# Side-chain changes in a minibinder against the ribonuclease P protein

The binder covered a surface of the gammaproteobacterial ribonuclease P protein component made up of a helix bearing aromatic residues, neighbouring strands rich in leucine, and a lysine-containing loop. Nothing was assayed; all structures and effects on binding were model predictions.

Target sequence: MTTEGFAKTSRLLNAKDYKQVFDNARLKVSTPELLFLAHPNQSDHARLGLVIAKKHVKLAVGRNRIKRVVRDSFRHHQSELAGLDIVVLARKGLATLDKQQLHHSCRQMWQQLQKRVEKQQRQAAQQRREANSCDQS

Starting binder, 64 residues: FSEMIRALEEAVENGGTVSQVIHRFPREFDVFFRNVIAGNYSEEVDRITDLTIRVLDKMIRAEQ

Predicted starting complex, target first:
């Protein structure tokens, strides 16, 4: 019995979802092999989209292996990425990474995204509290 | 796709953002992303992907 295990609620489902991430990608994290774009969504969970061109990863088995590793890594960090629509783009050189190198890169990229989001959210919440304090007076 | 690709090429060469090209060619990007979702990476879809990444890379470098 084979299941994909990647729920629809965890995926960018349509062109509009992808377009919003690319149109509003204020959070960009890059390595030589990967590019992560992120955009806040209006939900309490994270969603993932993948862009793996044949030009960058020629063999279908290679593309499927990369998708599996990235999706597995995403699932392990999904609660910490809550509220983000994320697109992962494969760059040149990604096919040369082994499984452990790919997992390492993904983990670092998720952590960098998390830190940037948390910093922005804390700054936004602090500014909101300061504005509300003025209203109370 | 040919006008969209040319606009992406211009953005790579002369500067610009992916958002600017999306707003000029919204229907073409809808088709592009539908192909990405379906896993249909034609020669044109691969080209658009490559150019978009190049524009994004320039955007990141300009922010540094």
């Amino acid at each position: 019995m084979t299941t994909e295990g990647f729920a629809k609620t965890s995926r960018l489902l349509n062109a509009k979802d992808y377009k919003q991430v690319f149109d509003n990608a204020r959070l960009k994290v890059s390595t030589p092999e990967l590019l992560f774009l992120a955009h806040p969504n209006q939900s309490d969970h994270a969603r993932l989209g993948l862009v793996i061109a044949k030009k960058h990863v020629k063999l279908a088995v290679g593309r499927n292996r990369i998708k599996r590793v990235v999706r597995d890594s995403f699932r392990h960090h999904q609660s910490e990425l809550a509220g983000l629509d994320i697109v992962v783009l494969a760059r040149k050189g990604l096919a040369t990474l082994d499984k452990q190198q790919l997992h390492h890169s993904c983990r670092q990229m998720w952590q960098q995204l998390q830190k940037r989001v948390e910093k922005q959210q804390r700054q936004a919440a602090q500014q909101r509290r300061e504005a509300n304090s003025c209203d109370q007076s | 796709f040919s006008e969209m690709i040319r606009a992406l090429e211009e953005a790579v060469e002369n500067g610009g953002t992916v958002s600017q090209v999306i707003h000029r060619f919204p229907r073409e990007f809808d088709v592009f992303f539908r192909n990405v979702i379906a896993g249909n990476y034609s020669e044109e879809v691969d080209r658009i992907t490559d150019l978009t990444i190049r524009v994004l890379d320039k955007m990141i470098r300009a922010e540094q």

Each mutant was built from, and compared with, the best design so far, called the parent. Its changes were carried forward only where stated.

## Helix 4 and the polar rim

The first mutant combined Ser19→Asn and Asp46→Phe. Binder Ser19, in helix 2, had hydrogen-bonded to target Asp23. Binder Asp46, in helix 4, had lain along the target's Ala53–Lys55 loop, bonding to the backbone of Lys54 and Lys55. Following these changes, the binder was predicted to bind more weakly. Both new residues still touched the target, but without those hydrogen bonds, whose loss may explain the decline.

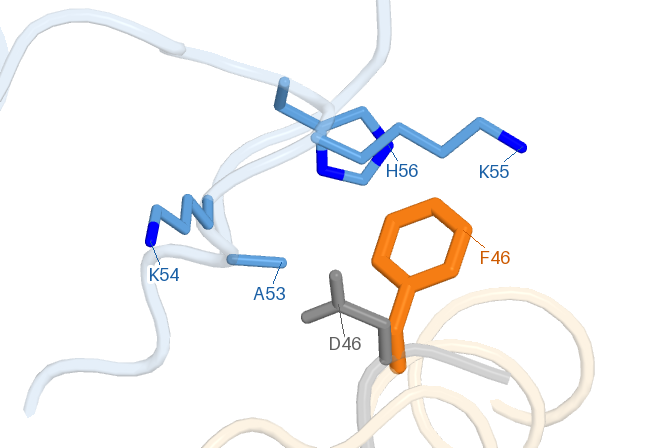
Asp46→Phe beside target Ala53, Lys54, Lys55 and His56, with the old side chain gray, the new one orange and target residues blue. The close-ups each come from a single predicted structure, whose polar contacts are dashed; the text goes by what most predictions agree on, which may be fewer bonds.

Asp46→Gln altered the same loop contact and came with Glu63→Val, where the glutamate had formed a salt bridge with target Lys28. According to the model, the pair probably impaired binding. Gln46 reached only target Lys55, keeping that backbone bond, while Val63 made no lasting contact. Either loss could have been responsible.

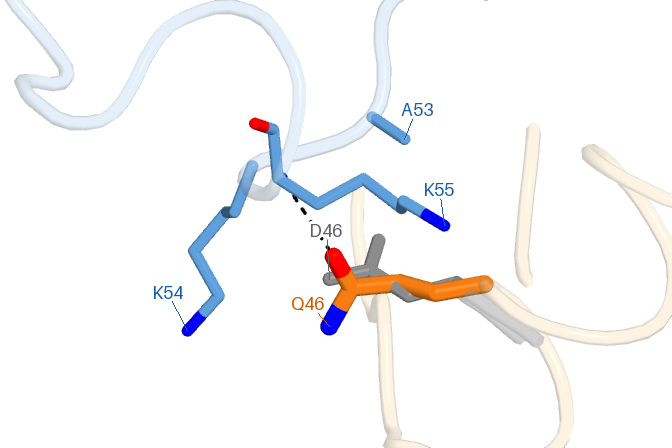
Asp46→Gln with target Ala53, Lys54 and Lys55.

Asp50→Glu was paired with Glu63→Leu. Binder Asp50 had engaged target Lys55 and His56, and Glu63 target Lys28. Computed against the parent, the outcome was negative for binding. Glu50 kept the salt bridge to Lys55 but not the hydrogen bond to His56, and Leu63 had no steady partner. The missing bridge to Lys28 was a plausible, though unisolated, cause.

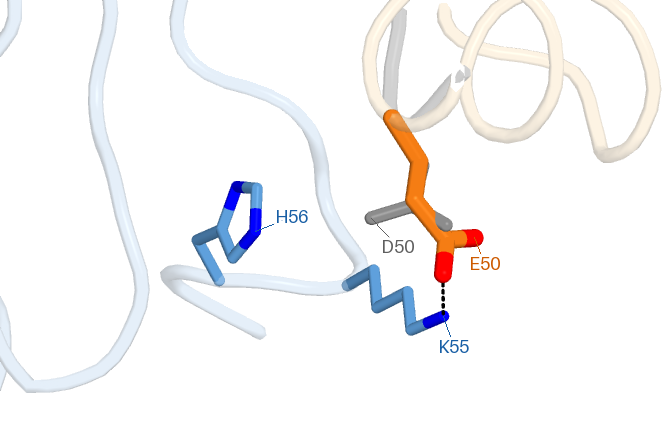
Asp50→Glu with target Lys55 and His56.

Asp30→Ile, in helix 3, replaced the salt-bridge partner of target Lys19. With this change, the complex was expected to be about as stable as before. Ile30 rested against target Ala15 and Lys19, so nonpolar contact may have offset the lost charge pair.

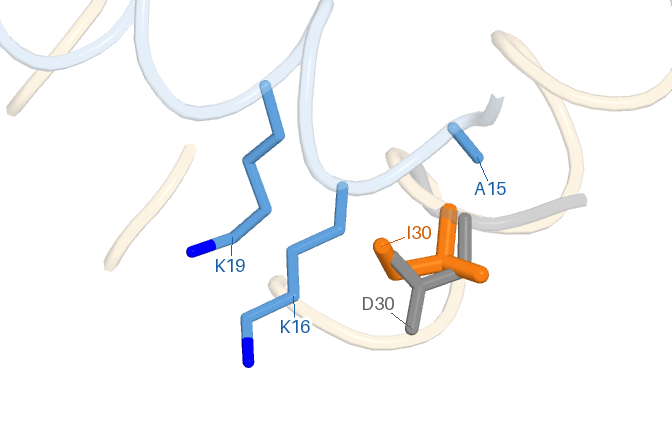
Asp30→Ile near target Ala15, Lys16 and Lys19.

Thr49→Val changed a helix 4 residue that had touched target Ala53. Following the change, the binder was predicted to bind more strongly. Val49 reached target Val51 as well as Ala53, although binder Val36 lost touch with Val51. Exchanging a hydroxyl for a methyl probably suited this nonpolar patch while preserving the side chain's shape. This mutant became the parent.

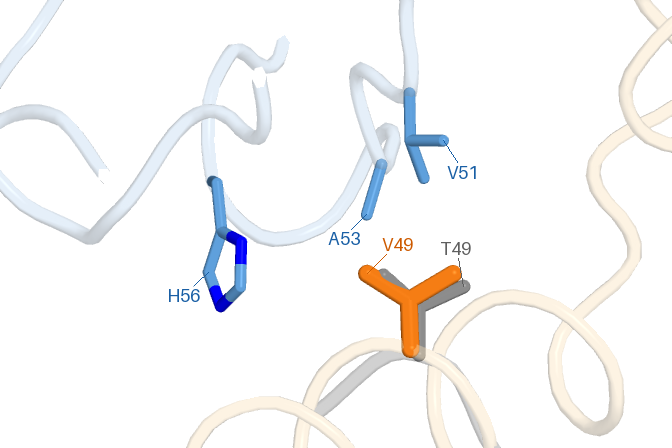
Thr49→Val near target Val51, Ala53 and His56.

## Around the target's helix, loop and strands

Val31→Ile affected a helix 3 position with no persistent target contact. In the model, it probably made little difference to binding. Ile31 also stayed clear of the target, consistent with that result, and the parent was kept.

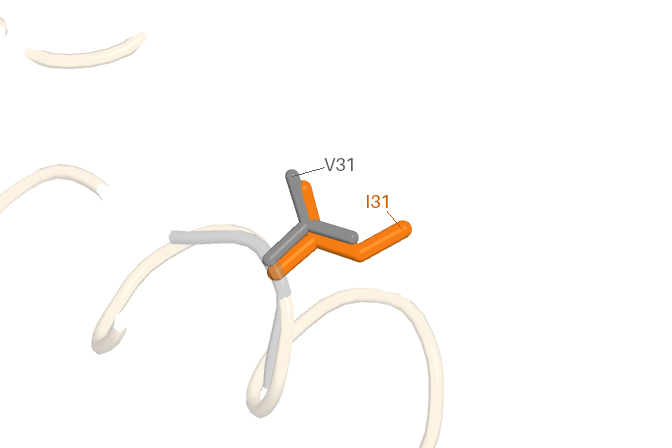
Val31→Ile, with no target residue near enough to be drawn.

Ile22→Val accompanied Asp46→Met. Binder Ile22 had lain against target Phe22 and Asp23, while Asp46 had held the target loop. The computed outcome relative to the parent was strongly negative for binding. Val22 exchanged target Phe22 for Lys19, and Met46 touched only Lys55, without backbone bonds. Binder Tyr41 and Val49 also lost loop contacts, suggesting a looser fit at both the helix and the loop.

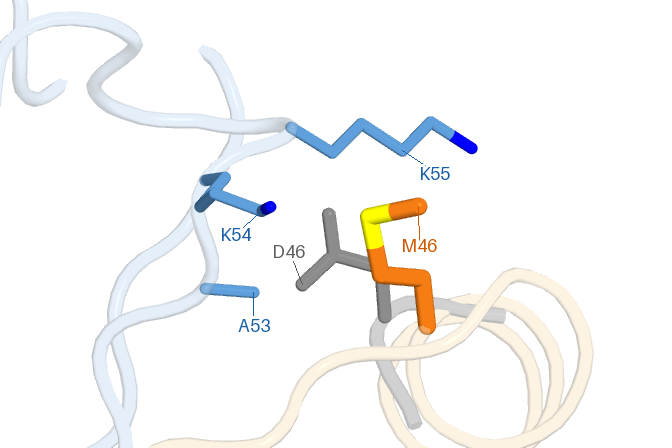
Asp46→Met with target Ala53, Lys54 and Lys55.

Asp46→Glu lengthened the loop-binding acid, and Ile53→Pro replaced a residue seated on target Leu35 and Leu89. With both changes, the complex was expected to be much less stable. Glu46 preserved the backbone bonds, whereas Pro53 retained only Leu89. Proline lacks the amide hydrogen used in helical bonding and may have distorted helix 4, although its effect was not separated.

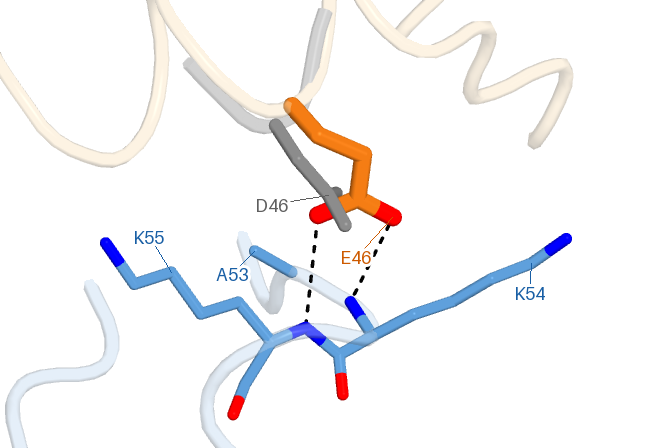
Asp46→Glu with target Ala53, Lys54 and Lys55.

Arg34→Tyr was combined with Leu56→Ala. Binder Arg34 had grazed target Ala15, and Leu56 had nestled among target Phe22, Leu35 and Leu37. Following these changes, predicted binding was far weaker. Tyr34 found no steady contact, and Ala56 only brushed target Leu35 and Leu89. The small side chain probably left a hydrophobic hollow unfilled.

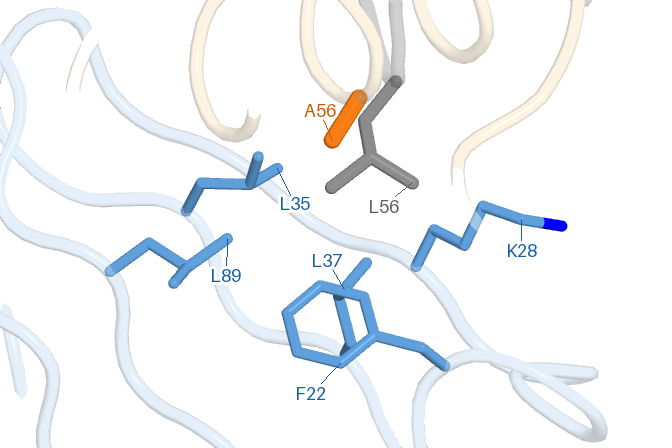
Leu56→Ala among target Phe22, Lys28, Leu35, Leu37 and Leu89.

Leu56→Phe, at the same hydrophobic site, came with Met59→Glu, where methionine had only skimmed target Lys28. Together they probably improved binding, as modelled. Phe56 kept the leucine's partners and added Lys28, with which Glu59 formed a salt bridge. Fuller packing, charge pairing or both could account for the gain. Both changes were carried forward.

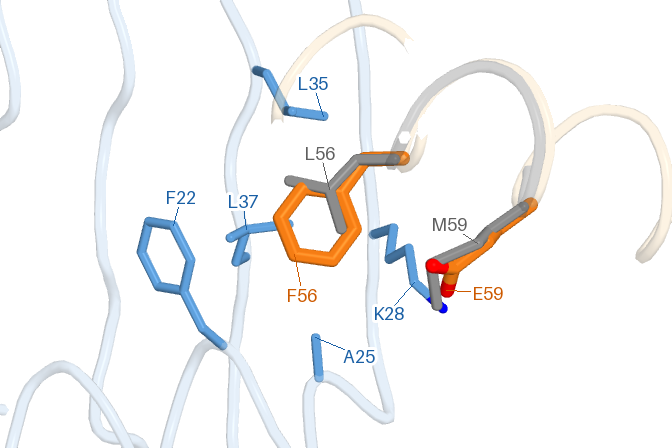
Leu56→Phe and Met59→Glu with target Phe22, Ala25, Lys28, Leu35 and Leu37.

## The faces of helices 3 and 4

Phe33→Leu was paired with Glu63→Tyr. Binder Phe33 had covered target Ala15, Tyr18, Lys19 and Phe22, and Glu63 had paired with target Lys28. Given these changes, the complex was expected to be less stable. Leu33 reached the same residues, but Tyr63 made no steady contact, and binder Asp30 lost its bridge to Lys19. The lost charge pairs or the smaller surface of leucine could have mattered.

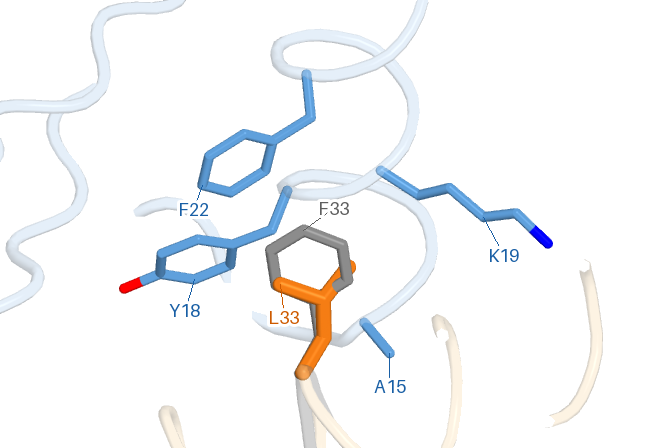
Phe33→Leu against target Ala15, Tyr18, Lys19 and Phe22.

Tyr41→Met accompanied Ile53→Asn. Tyr41, in a binder loop, had lain along target Ile52–Lys54 and hydrogen-bonded to the Ile52 backbone; binder Ile53 had touched target Leu35, Leu89 and Arg91. Following the changes, the binder was predicted to bind much more weakly. Met41 lost Ile52, and Asn53 left the leucines, bonding instead to target Arg91 and the Ala90 backbone. These new hydrogen bonds apparently did not repay the losses at the two sites.

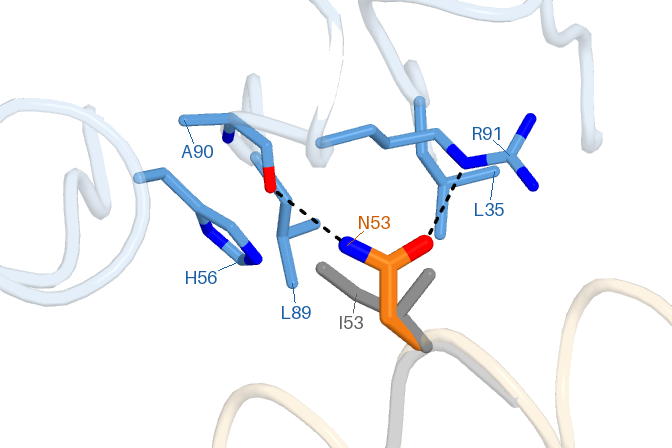
Ile53→Asn near target Leu35, His56, Leu89, Ala90 and Arg91.

Val31→Arg was combined with Asp50→Ser. In this parent, Val31 had no regular target partner and Asp50 hydrogen-bonded to target His56. Computed against the parent, the outcome was positive for binding. Arg31 remained out of steady contact, Ser50 merely grazed His56, and binder Asp30 settled against target Lys19. These contacts did not clearly explain the gain. The mutant became the parent.

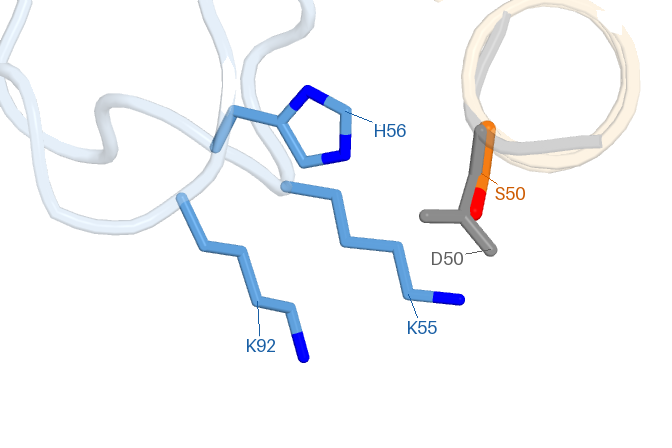
Asp50→Ser near target Lys55, His56 and Lys92.

Phe33→Lys replaced the ring on the target helix, and Val49→Leu enlarged the residue touching target Val51 and Ala53. By the model's estimate, the pair probably impaired binding severely. Lys33 kept the ring's neighbours and bonded to the target Ala15 backbone, while Leu49 lost Ala53 and binder helix 2 shed some contacts. A charge on a largely nonpolar patch beside target Lys19 was a likely cost, and leucine may also have fitted poorly.

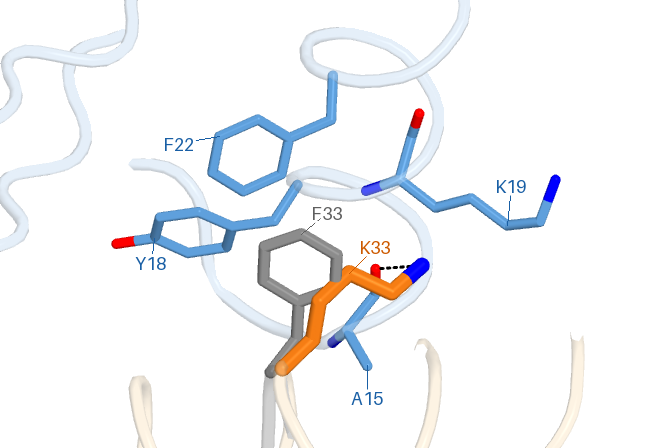
Phe33→Lys against target Ala15, Tyr18, Lys19 and Phe22.

Phe33→Tyr, on that same helical patch, came with Phe56→Lys, where the ring had contacted target Phe22, Lys28, Leu35 and Leu37. With both in place, the complex was expected to be far less stable. Tyr33 retained only target Ala15 and Tyr18. Lys56 bonded to the Phe22 backbone but otherwise touched only Leu37, suggesting poorer hydrophobic coverage at both sites.

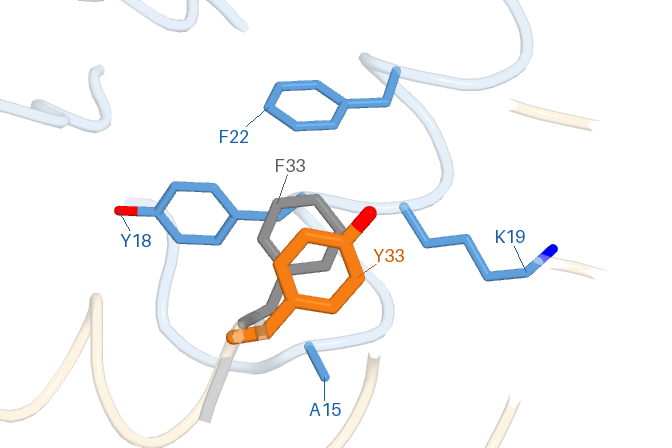
Phe33→Tyr in the double mutant, with target Ala15, Tyr18, Lys19 and Phe22.

Ile53→Thr alone changed the binder residue resting on target Leu35 and Leu89. Relative to the parent, the computed outcome was negative for binding. Thr53 touched target Leu35 and Arg91 but no longer Leu89. Consistent with the proline and asparagine mutants, this site appeared to prefer a larger nonpolar side chain.

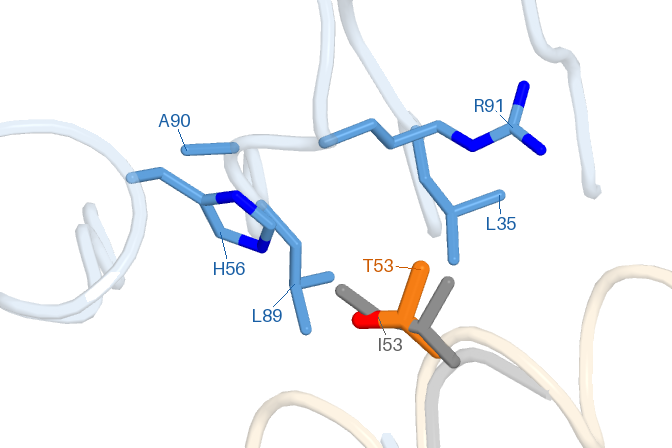
Ile53→Thr near target Leu35, His56, Leu89, Ala90 and Arg91.

Phe33→Tyr alone added a hydroxyl to the ring covering target Ala15, Tyr18, Lys19 and Phe22. Following this change, the binder was predicted to bind more weakly. Tyr33 kept these partners, but binder Val18 lost target Phe22, and binder Ile22 and Asp30 no longer pressed against Lys19. The hydroxyl gained no hydrogen bond to the target and may have disturbed the surrounding fit.

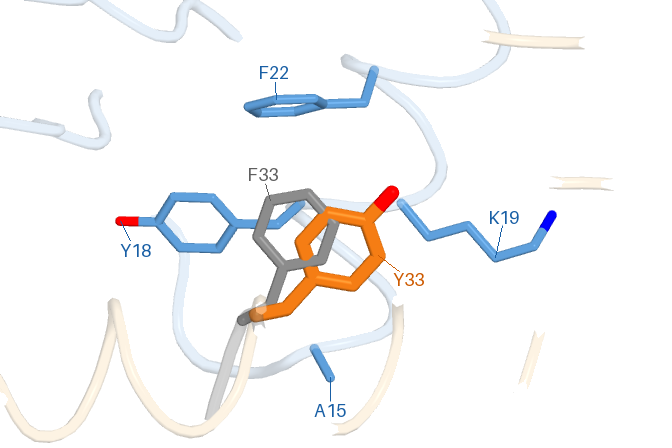
Phe33→Tyr alone, with target Ala15, Tyr18, Lys19 and Phe22.

## The interface as a whole

The best design carried Val31→Arg, Thr49→Val, Asp50→Ser, Leu56→Phe and Met59→Glu. It was predicted to bind far better than the starting binder, with a confidently modelled interface.

Final sequence: FSEMIRALEEAVENGGTVSQVIHRFPREFDRFFRNVIAGNYSEEVDRIVSLTIRVFDKEIRAEQ

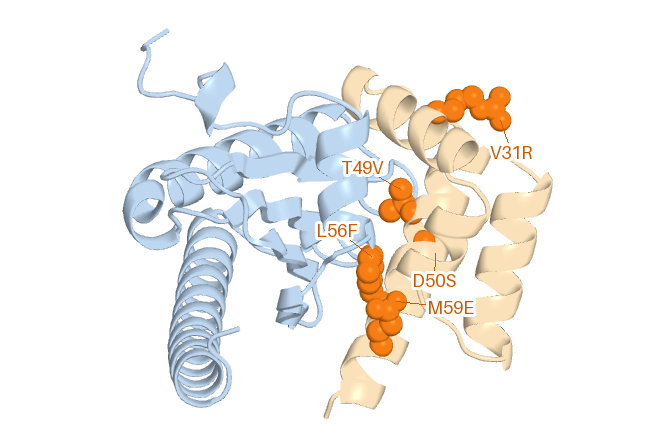
The final complex, with the target pale blue, the binder pale orange and side chains that differ from the start as orange spheres.

The predictions favored a nonpolar centre on the binder: phenylalanine at 33 against target Tyr18 and Phe22, valine at 49 against Val51 and Ala53, isoleucine at 53 against Leu35 and Leu89, and a bulky hydrophobic residue at 56 among Phe22, Leu35 and Leu37. Around it, they favored binder Tyr41 and Asp46 bonding to the target loop's backbone, and glutamates at 59 and 63 facing target Lys28. Support for these rim positions and for position 56 came only from paired changes.

Binder positions 30, 31 and 50 tolerated some substitution. The changes to avoid, on these predictions, were small, polar or charged residues in the nonpolar centre, proline within helix 4, and replacement of Asp46 or Glu63.